# Reworking a Minibinder Against a Streptomyces NUDIX Protein: Mutations to Predict

## The starting design and how it sits

The target is a NUDIX domain-containing protein from Streptomyces, possibly one domain of a longer protein. The binder is a 65-residue minibinder, mostly helical. Every structure and outcome here is computed, scored from a modelled interface and not measured at the bench, so whether any of these designs really binds is unknown.

Target sequence: MPQTATDSPSAPSPELPRITRPLTVRVTLLATTRDNHVLMVRDPHIEGGWQLPSGTVPPGDCPVRTARHLSVSQTGYYQEATHALAITLEHGPSGLPIALDYILDGGRTDTPPCDAASLTAGAGWRPMRELLESLPLVQNALLALAHGERVPVLVNGDRPAADWPEPDAEDQSA

Starting binder sequence: PKSFLGALYLKGKEYIKKGEFEKMEEALIEIIKEKYGLGEEESKKLVKFIIDINGDEIKEFKKKN

In silico complex, binder last:
């Protein structure tokens, strides 16, 4: 005997207005060197602590532009990060999504760790082994990095404008 | 260790301390294939990563030998 769901309304619950709240979008940059160091910044809350450069994507922006901005502002090191190594959806206590966190591939450079003179104070190249006991999101980003697996970050299905190949960004007279 | 990558790192370190580099590569590949389900080529890439981040331990072994 099939029981039709006669439980109350299929109509939206009074809690639908909560759906109008925007999700928080965060980005974290994973930039490395060939000698297995990673770009990090001092953790302002833990003396002697280090963390990956990160920030919230502001309204009207995207993860790629935000990562470019925070890379320069937090570390003084510029790299284009146009691909994600990992993305996680975060749920709040109610089970509703509250955030999307991206780990973006900041590329791999030959810059040696001791050659950090151009970095902002409080930024540094740290041995990558310092991330081995990181939270699961970073762990999965490291696995993706080790396998060369990543996906492009898109906005409305298109690559962000910063991905245009010609001319070089330095030669562009916009 | 609380993570798969941490466990692989420590396992690699144990082999390096004994100078058993060929055994290390074989053992790590088998662990990755068995527990993580990767193919041969992907497992080799991850082993290469584990060896690289154990660089200080490799230097220590070479210094003593």
């Amino acid at each position: 005997m099939p029981q039709t769901a006669t439980d109350s309304p299929s109509a939206p619950s009074p809690e639908l207005p909560r759906i109008t709240r925007p999700l928080t979008v965060r980005v974290t940059l994973l930039a490395t060197t060939r000698d297995n160091h990673v770009l990090m910044v001092r953790d302002p809350h833990i003396e002697g602590g280090w963390q990956l450069p990160s920030g919230t994507v502001p309204p009207g922006d995207c993860p790629v532009r935000t990562a470019r901005h925070l890379s320069v502002s937090q570390t003084g090191y510029y790299q284009e990060a146009t691909h994600a190594l990992a993305i996680t959806l975060e749920h709040g206590p109610s089970g509703l999504p509250i955030a999307l966190d991206y780990i973006l591939d900041g590329g791999r450079t030959d810059t040696p760790p001791c050659d950090a003179a151009s970095l902002t104070a409080g930024a540094g190249w740290r041995p990558m082994r310092e991330l081995l006991e990181s939270l699961p999101l970073v762990q999965n980003a490291l696995l993706a990095l080790a396998h060369g697996e990543r996906v492009p970050v898109l906005v409305n299905g298109d690559r962000p404008a910063a991905d245009w190949p010609e001319p070089d960004a330095e030669d562009q007279s916009a | 260790p609380k993570s798969f990558l941490g466990a692989l790192y420590l396992k690699g370190k144990e082999y390096i301390k004994k100078g058993e580099f060929e055994k290390m590569e074989e053992a790590l590949i088998e662990i990755i294939k068995e527990k993580y389900g990767l193919g041969e080529e992907e497992s080799k890439k991850l082993v290469k990563f584990i060896i690289d981040i154990n660089g200080d331990e490799i230097k220590e072994f070479k210094k003593k030998n």

The modelled site is mostly helical. Target residues Met128, Arg129, Leu132, Gln139, Leu142, Leu143, Ala146 and His147 lie in helices, Asn36 lies in a strand, and Glu133 and Glu149 lie in loops.

The binder meets this surface in three ways. Leu5, Tyr9, Tyr36, Leu46, Phe49 and Ile53 supply nonpolar and aromatic contacts. At the N-terminal loop, the backbone of Lys2 hydrogen-bonds to target Glu133, and the Ser3 side chain hydrogen-bonds to the backbone of target Leu132. On helix 3, Asp56 forms a salt bridge with target Arg129, and the backbone of Glu42 hydrogen-bonds to target His147.

Each mutant below is compared with the reference, the best design so far. The reference is at first the starting design.

## F49Y

Q: Phe49, on binder helix 3, rests against target Met128 and Ala146. The mutation to tyrosine keeps the ring and adds a hydroxyl. How does the mutant compare?

A: It comes out behind in the prediction, and the reference stays as it is. The model does not settle on a reliable position for Tyr49. A likely reason is that the added polar group suits these nonpolar neighbors poorly.

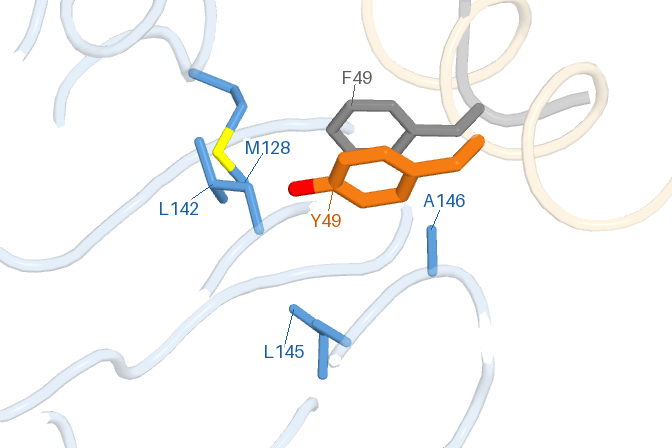
Close-up of F49Y, with the old side chain gray, the new one orange, and target residues Met128, Leu142, Leu145 and Ala146 blue. Only one of the repeated predictions is pictured each time, with dashes for its possible hydrogen bonds; the discussion ignores those that don't recur across predictions.

## L38W

Q: Leu38 sits in a binder loop and makes only slight contact with target His147. The mutation brings in tryptophan, which is far larger and aromatic. Does the extra surface help?

A: Predicted affinity increases, and L38W is carried into the reference. Trp38 now lies firmly against target His147, and Phe49 also gains contact with target Leu142. The probable reason is that a broad aromatic side chain covers the histidine better than leucine can.

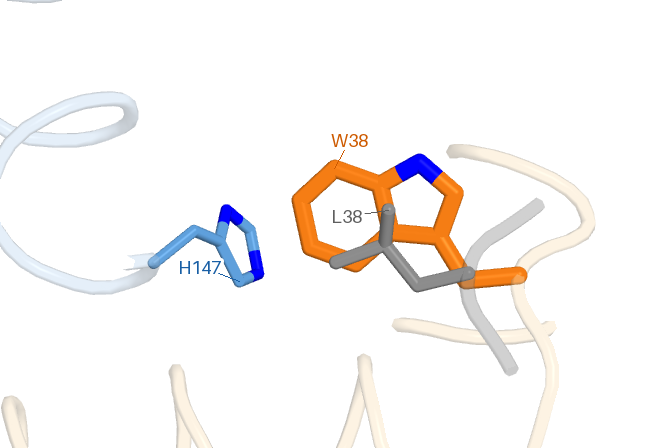
Close-up of L38W beside target His147.

## L46F

Q: Leu46, on helix 3, makes nonpolar contact with target Leu143. Phenylalanine is also nonpolar, but bulkier and flat. Can it take over?

A: The mutant is expected to be a much weaker binder, so the reference keeps Leu46. Phe46 has no dependable placement in the model. The ring may simply be too large for the space leucine fills.

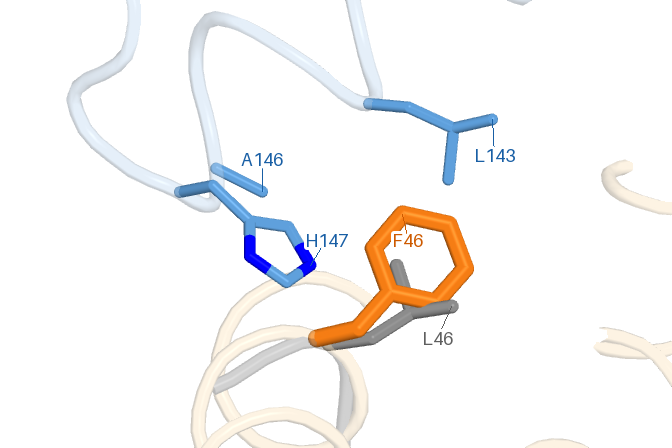
Close-up of L46F near target Leu143, Ala146 and His147.

## L46M

Q: The same Leu46, still touching target Leu143, now becomes methionine, which is nonpolar, unbranched and flexible. Is this a gentler swap?

A: No; this mutant too falls far behind the reference in predicted binding. Met46 is not placed reliably either. Since methionine is close to leucine in size and greasiness, neither bulk nor polarity accounts for both results at this position. Leucine's compact, branched shape may matter, but the contacts do not prove it.

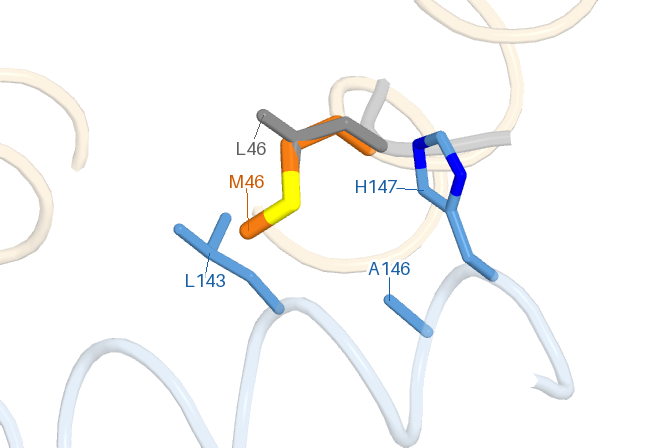
Close-up of L46M near target Leu143, Ala146 and His147.

## D52S

Q: Asp52, on helix 3, uses its backbone to hydrogen-bond to target Asn36. The mutation to serine removes a negative charge and leaves a small hydroxyl. What follows?

A: The change is computed to be unfavorable, and the reference is unchanged. Yet Ser52 keeps the backbone hydrogen bond and adds one from its side chain to the same asparagine. The contacts therefore do not explain the drop. An extra hydrogen bond is no guarantee of a better predicted interface.

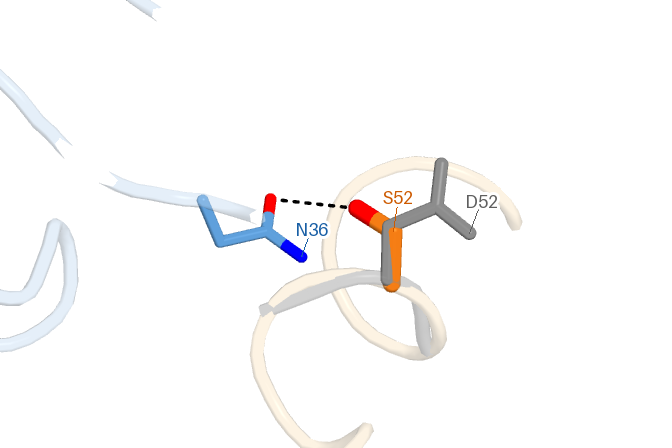
Close-up of D52S beside target Asn36.

## S3T

Q: Ser3, in the N-terminal loop, hydrogen-bonds through its side chain to the backbone of target Leu132, and through its own backbone to target Glu133. Threonine keeps the hydroxyl and adds a methyl group. What does the methyl do?

A: Predicted affinity increases by a large margin, and S3T joins L38W in the reference. Both original hydrogen bonds remain. Thr3 adds a side-chain hydrogen bond to target Glu133 and rests against Glu133 and target Gln139. The likely benefit is extra contact surface gained without giving up the hydroxyl.

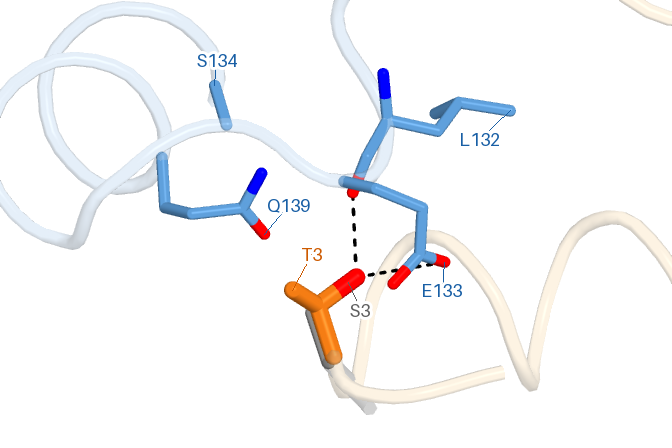
Close-up of S3T with target residues Leu132, Glu133, Ser134 and Gln139.

## K2R and E42S

Q: This mutant carries two mutations. Lys2, in the N-terminal loop, hydrogen-bonds to target Glu133 through its backbone, and arginine keeps its positive charge. Glu42, on helix 3, touches target His147 and hydrogen-bonds to it through its backbone, but also sits near the like-charged target Glu149. Serine removes that charge. Does the pair help?

A: The pair comes out behind in the prediction, so neither mutation is kept. Arg2 retains the backbone hydrogen bond. Ser42 still touches His147, now hydrogen-bonding through its side chain. Elsewhere, Tyr36 gains contact with target Leu143, while Thr3 loses its side-chain hydrogen bond to Glu133 and Phe49 loses touch with Leu142. Those losses may contribute, but the two mutations cannot be judged separately.

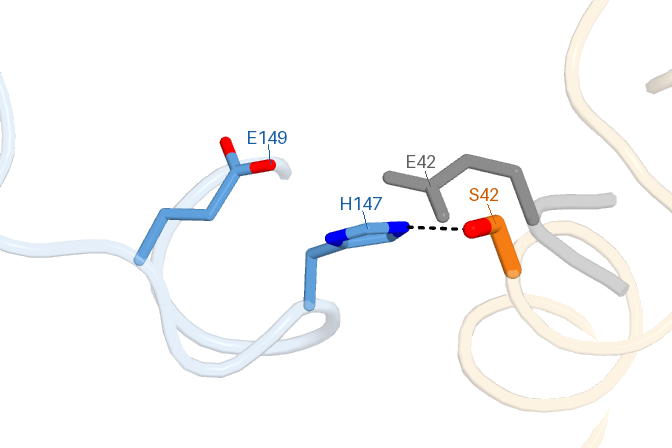
Close-up of E42S with target residues His147 and Glu149.

## L5M

Q: Leu5, on helix 1, nestles among target Gln139, Leu142 and Leu143. Methionine is similarly greasy but longer and more flexible. Does it hold the same ground?

A: It is expected to be a weaker binder, and the reference keeps Leu5. Met5 touches only Leu142, losing Gln139 and Leu143. The reduced contact is a reasonable explanation.

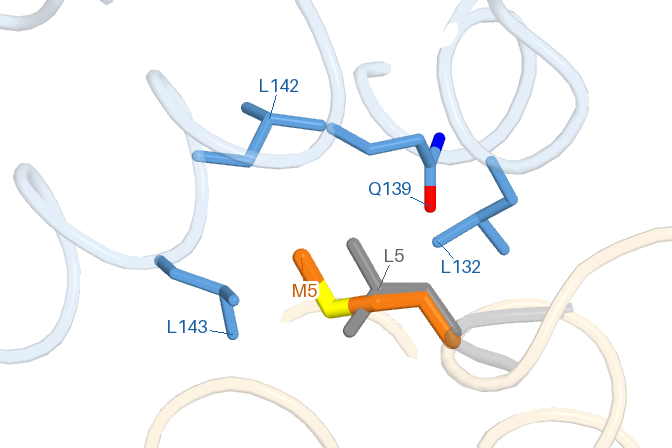
Close-up of L5M with target residues Leu132, Gln139, Leu142 and Leu143.

## G6L

Q: Gly6, on helix 1, has no side chain and only grazes target Leu132 and Glu133. Leucine would fill the space with nonpolar bulk. Is filling it enough?

A: The mutant is computed to be unfavorable, and Gly6 stays. Leu6 does press against both residues, and Thr3 gains a hydrogen bond to target Gln139. However, Lys2 and Thr3 lose their backbone hydrogen bonds to Glu133, and Thr3 loses its side-chain one as well. One plausible factor is that a greasy side chain offers nothing to glutamate's negative charge.

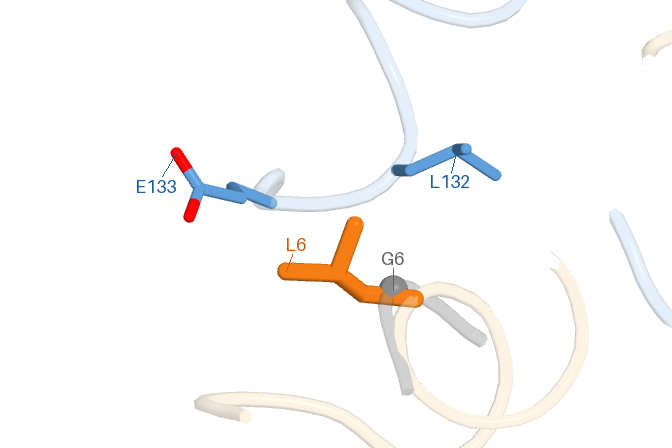
Close-up of G6L with target residues Leu132 and Glu133.

## F49Y, on the reference with L38W and S3T

Q: Tyrosine returns at position 49 in a changed setting. Phe49 now touches target Leu142 as well as Met128 and Ala146. Does the new background alter the answer?

A: The mutant falls far behind, a larger predicted loss than on the starting design. Again Tyr49 finds no reliable position. The earlier inference still fits: a hydroxyl is poorly matched to a surface of methionine, leucine and alanine.

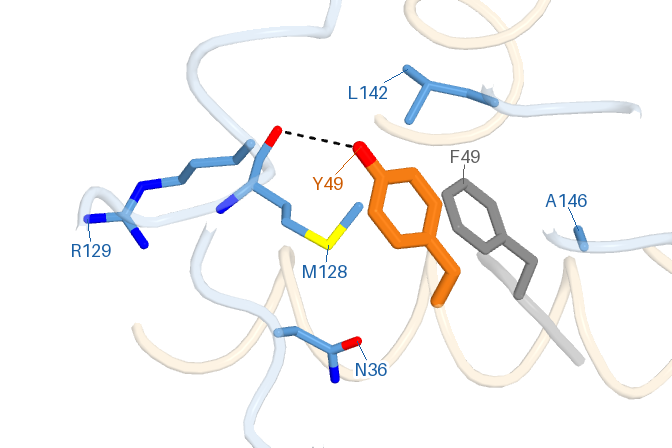
Close-up of F49Y on the later reference, with target residues Asn36, Met128, Arg129, Leu142 and Ala146.

## P1R

Q: Pro1, at the very start of the binder, has only marginal contact with target Glu133. Arginine brings a positive charge near that negative one. Do the opposite charges pay off?

A: Predicted affinity decreases sharply, and Pro1 remains. Arg1 has no more than marginal contact with Glu133 and forms no salt bridge, while Thr3 loses its side-chain hydrogen bond to that residue. That loss may be part of the cause, though it hardly seems enough to explain so large a drop.

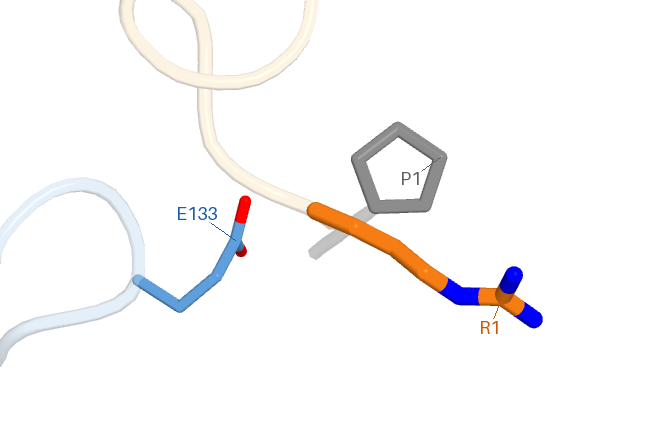
Close-up of P1R near target Glu133.

## K45I

Q: Lys45, on helix 3, lies against target His147. Isoleucine is nonpolar and branched, and carries no charge. Can it do the same job?

A: It comes out behind in the prediction, so Lys45 stays. Ile45 still touches His147, and Thr3 gains a hydrogen bond to target Gln139, but Phe49 loses its contact with Leu142. The loss of lysine's charge may matter too, although the contacts give no direct evidence of it.

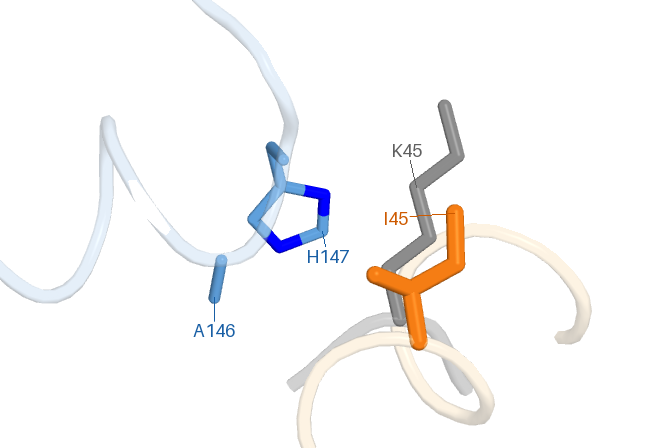
Close-up of K45I with target residues Ala146 and His147.

## D56Y

Q: Asp56, on helix 3, forms a salt bridge with target Arg129. Tyrosine is large and aromatic but uncharged. Can it replace the aspartate?

A: The mutant is expected to be a much weaker binder, and Asp56 stays. Tyr56 makes no lasting contact with the target. The simplest inference is that Arg129 loses a negatively charged partner and gets nothing in return.

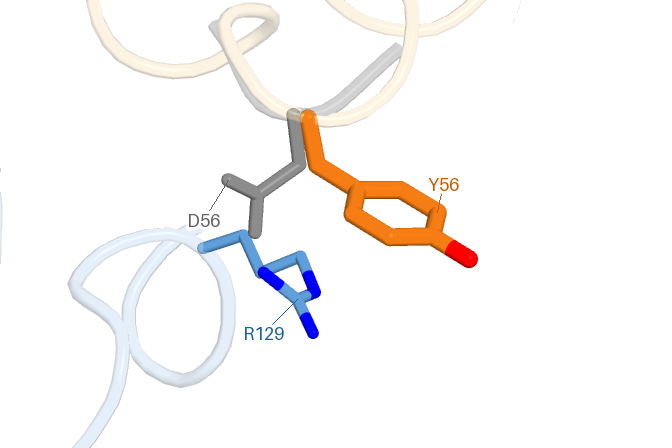
Close-up of D56Y near target Arg129.

## K45R and D56N

Q: Two helix 3 residues change together. Lys45, against target His147, becomes arginine and keeps its positive charge. Asp56, bridged to target Arg129, becomes asparagine, similar in size but neutral. How does the double mutant fare?

A: It is computed to be strongly unfavorable, and neither mutation is adopted. Arg45 has only faint contact with target Ala146 and His147, and Asn56 has no stable contact at all. Losing the salt bridge is a likely contributor, in line with D56Y, but the share owed to K45R remains unknown.

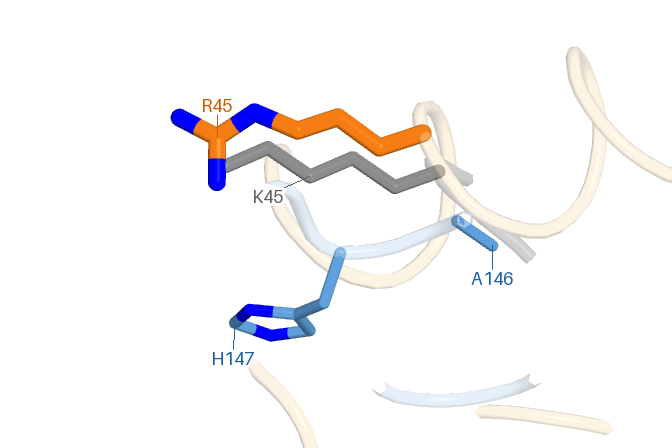
Close-up of K45R with target residues Ala146 and His147.

## K2I and L5E

Q: Here Lys2, whose backbone hydrogen-bonds to target Glu133, becomes nonpolar isoleucine. Leu5, set among target Gln139, Leu142 and Leu143, becomes negatively charged glutamate. What happens when both change?

A: The double mutant lands far behind the reference in predicted binding, and both original residues are kept. Neither new side chain has a trustworthy position. A charged group facing two leucines is a probable problem, but the effect of K2I cannot be separated from it.

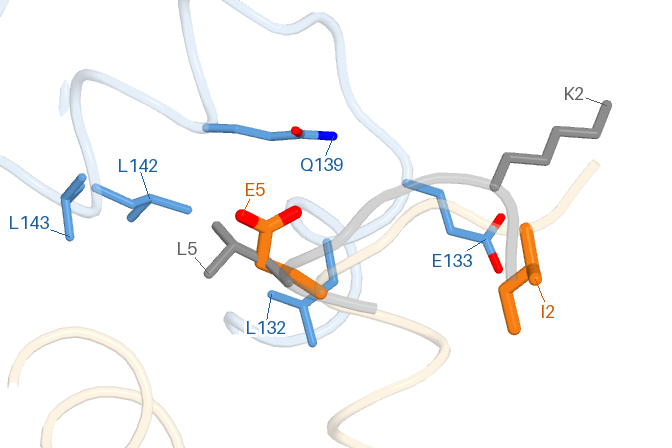
Close-up of K2I and L5E with target residues Leu132, Glu133, Gln139, Leu142 and Leu143.

## I53Y

Q: Ile53, on helix 3, fits against target Met128 and Leu132. Tyrosine offers a longer, aromatic side chain with a hydroxyl. Does greater reach bring a gain?

A: Predicted affinity decreases by a wide margin, and Ile53 stays. Locally, contact grows: Tyr53 touches Met128, Leu132 and also Arg129. Tyr36 gains target Leu143, and Phe49 gains target Leu145. Yet Thr3 loses its side-chain hydrogen bond to Glu133, Glu42 its backbone hydrogen bond to His147, and Lys45 its contact with His147. The larger side chain may disturb the rest of the interface more than it helps locally.

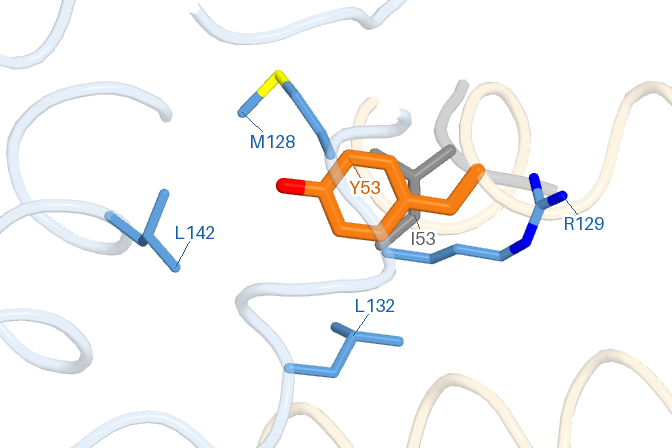
Close-up of I53Y with target residues Met128, Arg129, Leu132 and Leu142.

## L5Y

Q: Leu5, still in contact with target Gln139, Leu142 and Leu143, is now replaced by tyrosine, which is bulkier and partly polar. Is there room for it?

A: The prediction puts this mutant far behind, so Leu5 is kept. The model gives Tyr5 no dependable position. Its size, its hydroxyl or both may be at fault; the result does not tell them apart.

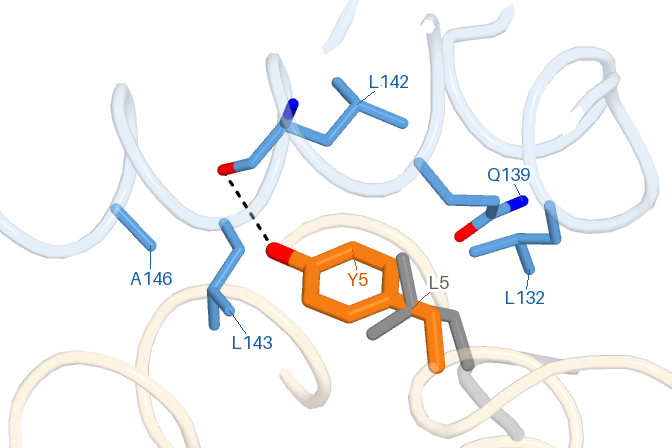
Close-up of L5Y with target residues Leu132, Gln139, Leu142, Leu143 and Ala146.

## P1H

Q: Pro1, which only skims target Glu133, now becomes histidine, a polar aromatic residue that can carry a positive charge. Does it engage the glutamate?

A: It is expected to be a weaker binder, and Pro1 remains. His1 stays just as peripheral. Thr3 exchanges its side-chain hydrogen bond to Glu133 for one to target Gln139, and Leu5 loses contact with Gln139. These shifts may account for part of the decline.

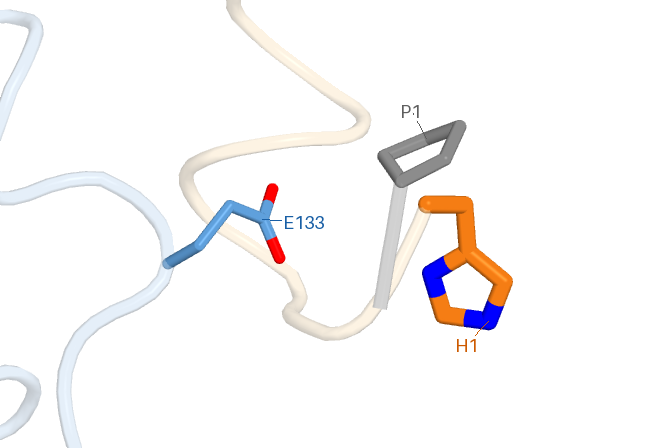
Close-up of P1H near target Glu133.

## G6K and I51T

Q: Gly6, on helix 1, again only grazes target Leu132 and Glu133, and now becomes lysine, long and positively charged. In the same mutant, Ile51, on helix 3 with no lasting target contact, becomes threonine. How does the pair compare?

A: The pair comes out ahead in the prediction, and both mutations enter the reference. Lys6 lies along Leu132 and Glu133 and forms a salt bridge with Glu133. Tyr36 gains contact with target Leu143. The Lys2 and Thr3 backbone hydrogen bonds to Glu133 disappear, as does Thr3's side-chain one, just as they do in G6L, so those losses alone do not decide the outcome. The new charge pairing is a plausible reason for the gain, but Thr51, which still has no steady target contact, may also contribute.

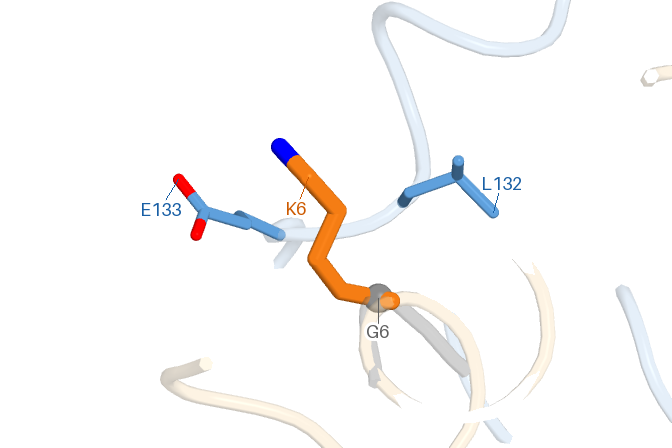
Close-up of G6K with target residues Leu132 and Glu133.

## The best design

The last reference is the overall best. It carries S3T, G6K, L38W and I51T, and its predicted binding is far better than that of the starting design.

Final binder sequence: PKTFLKALYLKGKEYIKKGEFEKMEEALIEIIKEKYGWGEEESKKLVKFITDINGDEIKEFKKKN

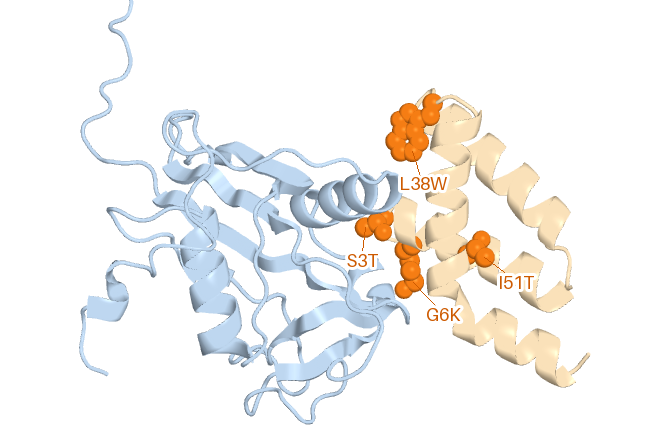
The whole final complex, with the target pale blue, the binder pale orange, and the side chains that differ from the start shown as orange spheres.

## What this target wants from a binder

The predictions favor a well-fitted nonpolar core. Leu5, Leu46 and Phe49 cover target Met128, Leu142, Leu143 and Ala146, and the substitutes tried alone there all lose ground: methionine or tyrosine at 5, phenylalanine or methionine at 46, tyrosine at 49. Greasiness alone is not enough; fit seems to count as well. Ile53 beside Met128 and Leu132 also resists enlargement to tyrosine.

Around that core, charge and polarity need to match. Target Arg129 favors a negative partner, and Asp56 provides it; both mutants that lose this aspartate fall far behind, though one also changes Lys45. At target Glu133, threonine at position 3 is clearly favored over serine. Lysine at position 6 looks promising, with the caveat that it arrives together with I51T. A positive charge nearby is not sufficient, as P1R shows.

Target His147 favors a broad aromatic neighbor, Trp38. Lys45 is best left alone, since isoleucine weakens the prediction and arginine appears only in a poor double mutant. Asp52, near target Asn36, is also better kept, for reasons the contacts do not reveal.

What to avoid, then, is polar or ill-fitting side chains in the core, the loss of the Arg129 salt bridge, and judging a mutation by its local contacts alone. G6L and I53Y both gain contact where they are made, and both are predicted to bind less well.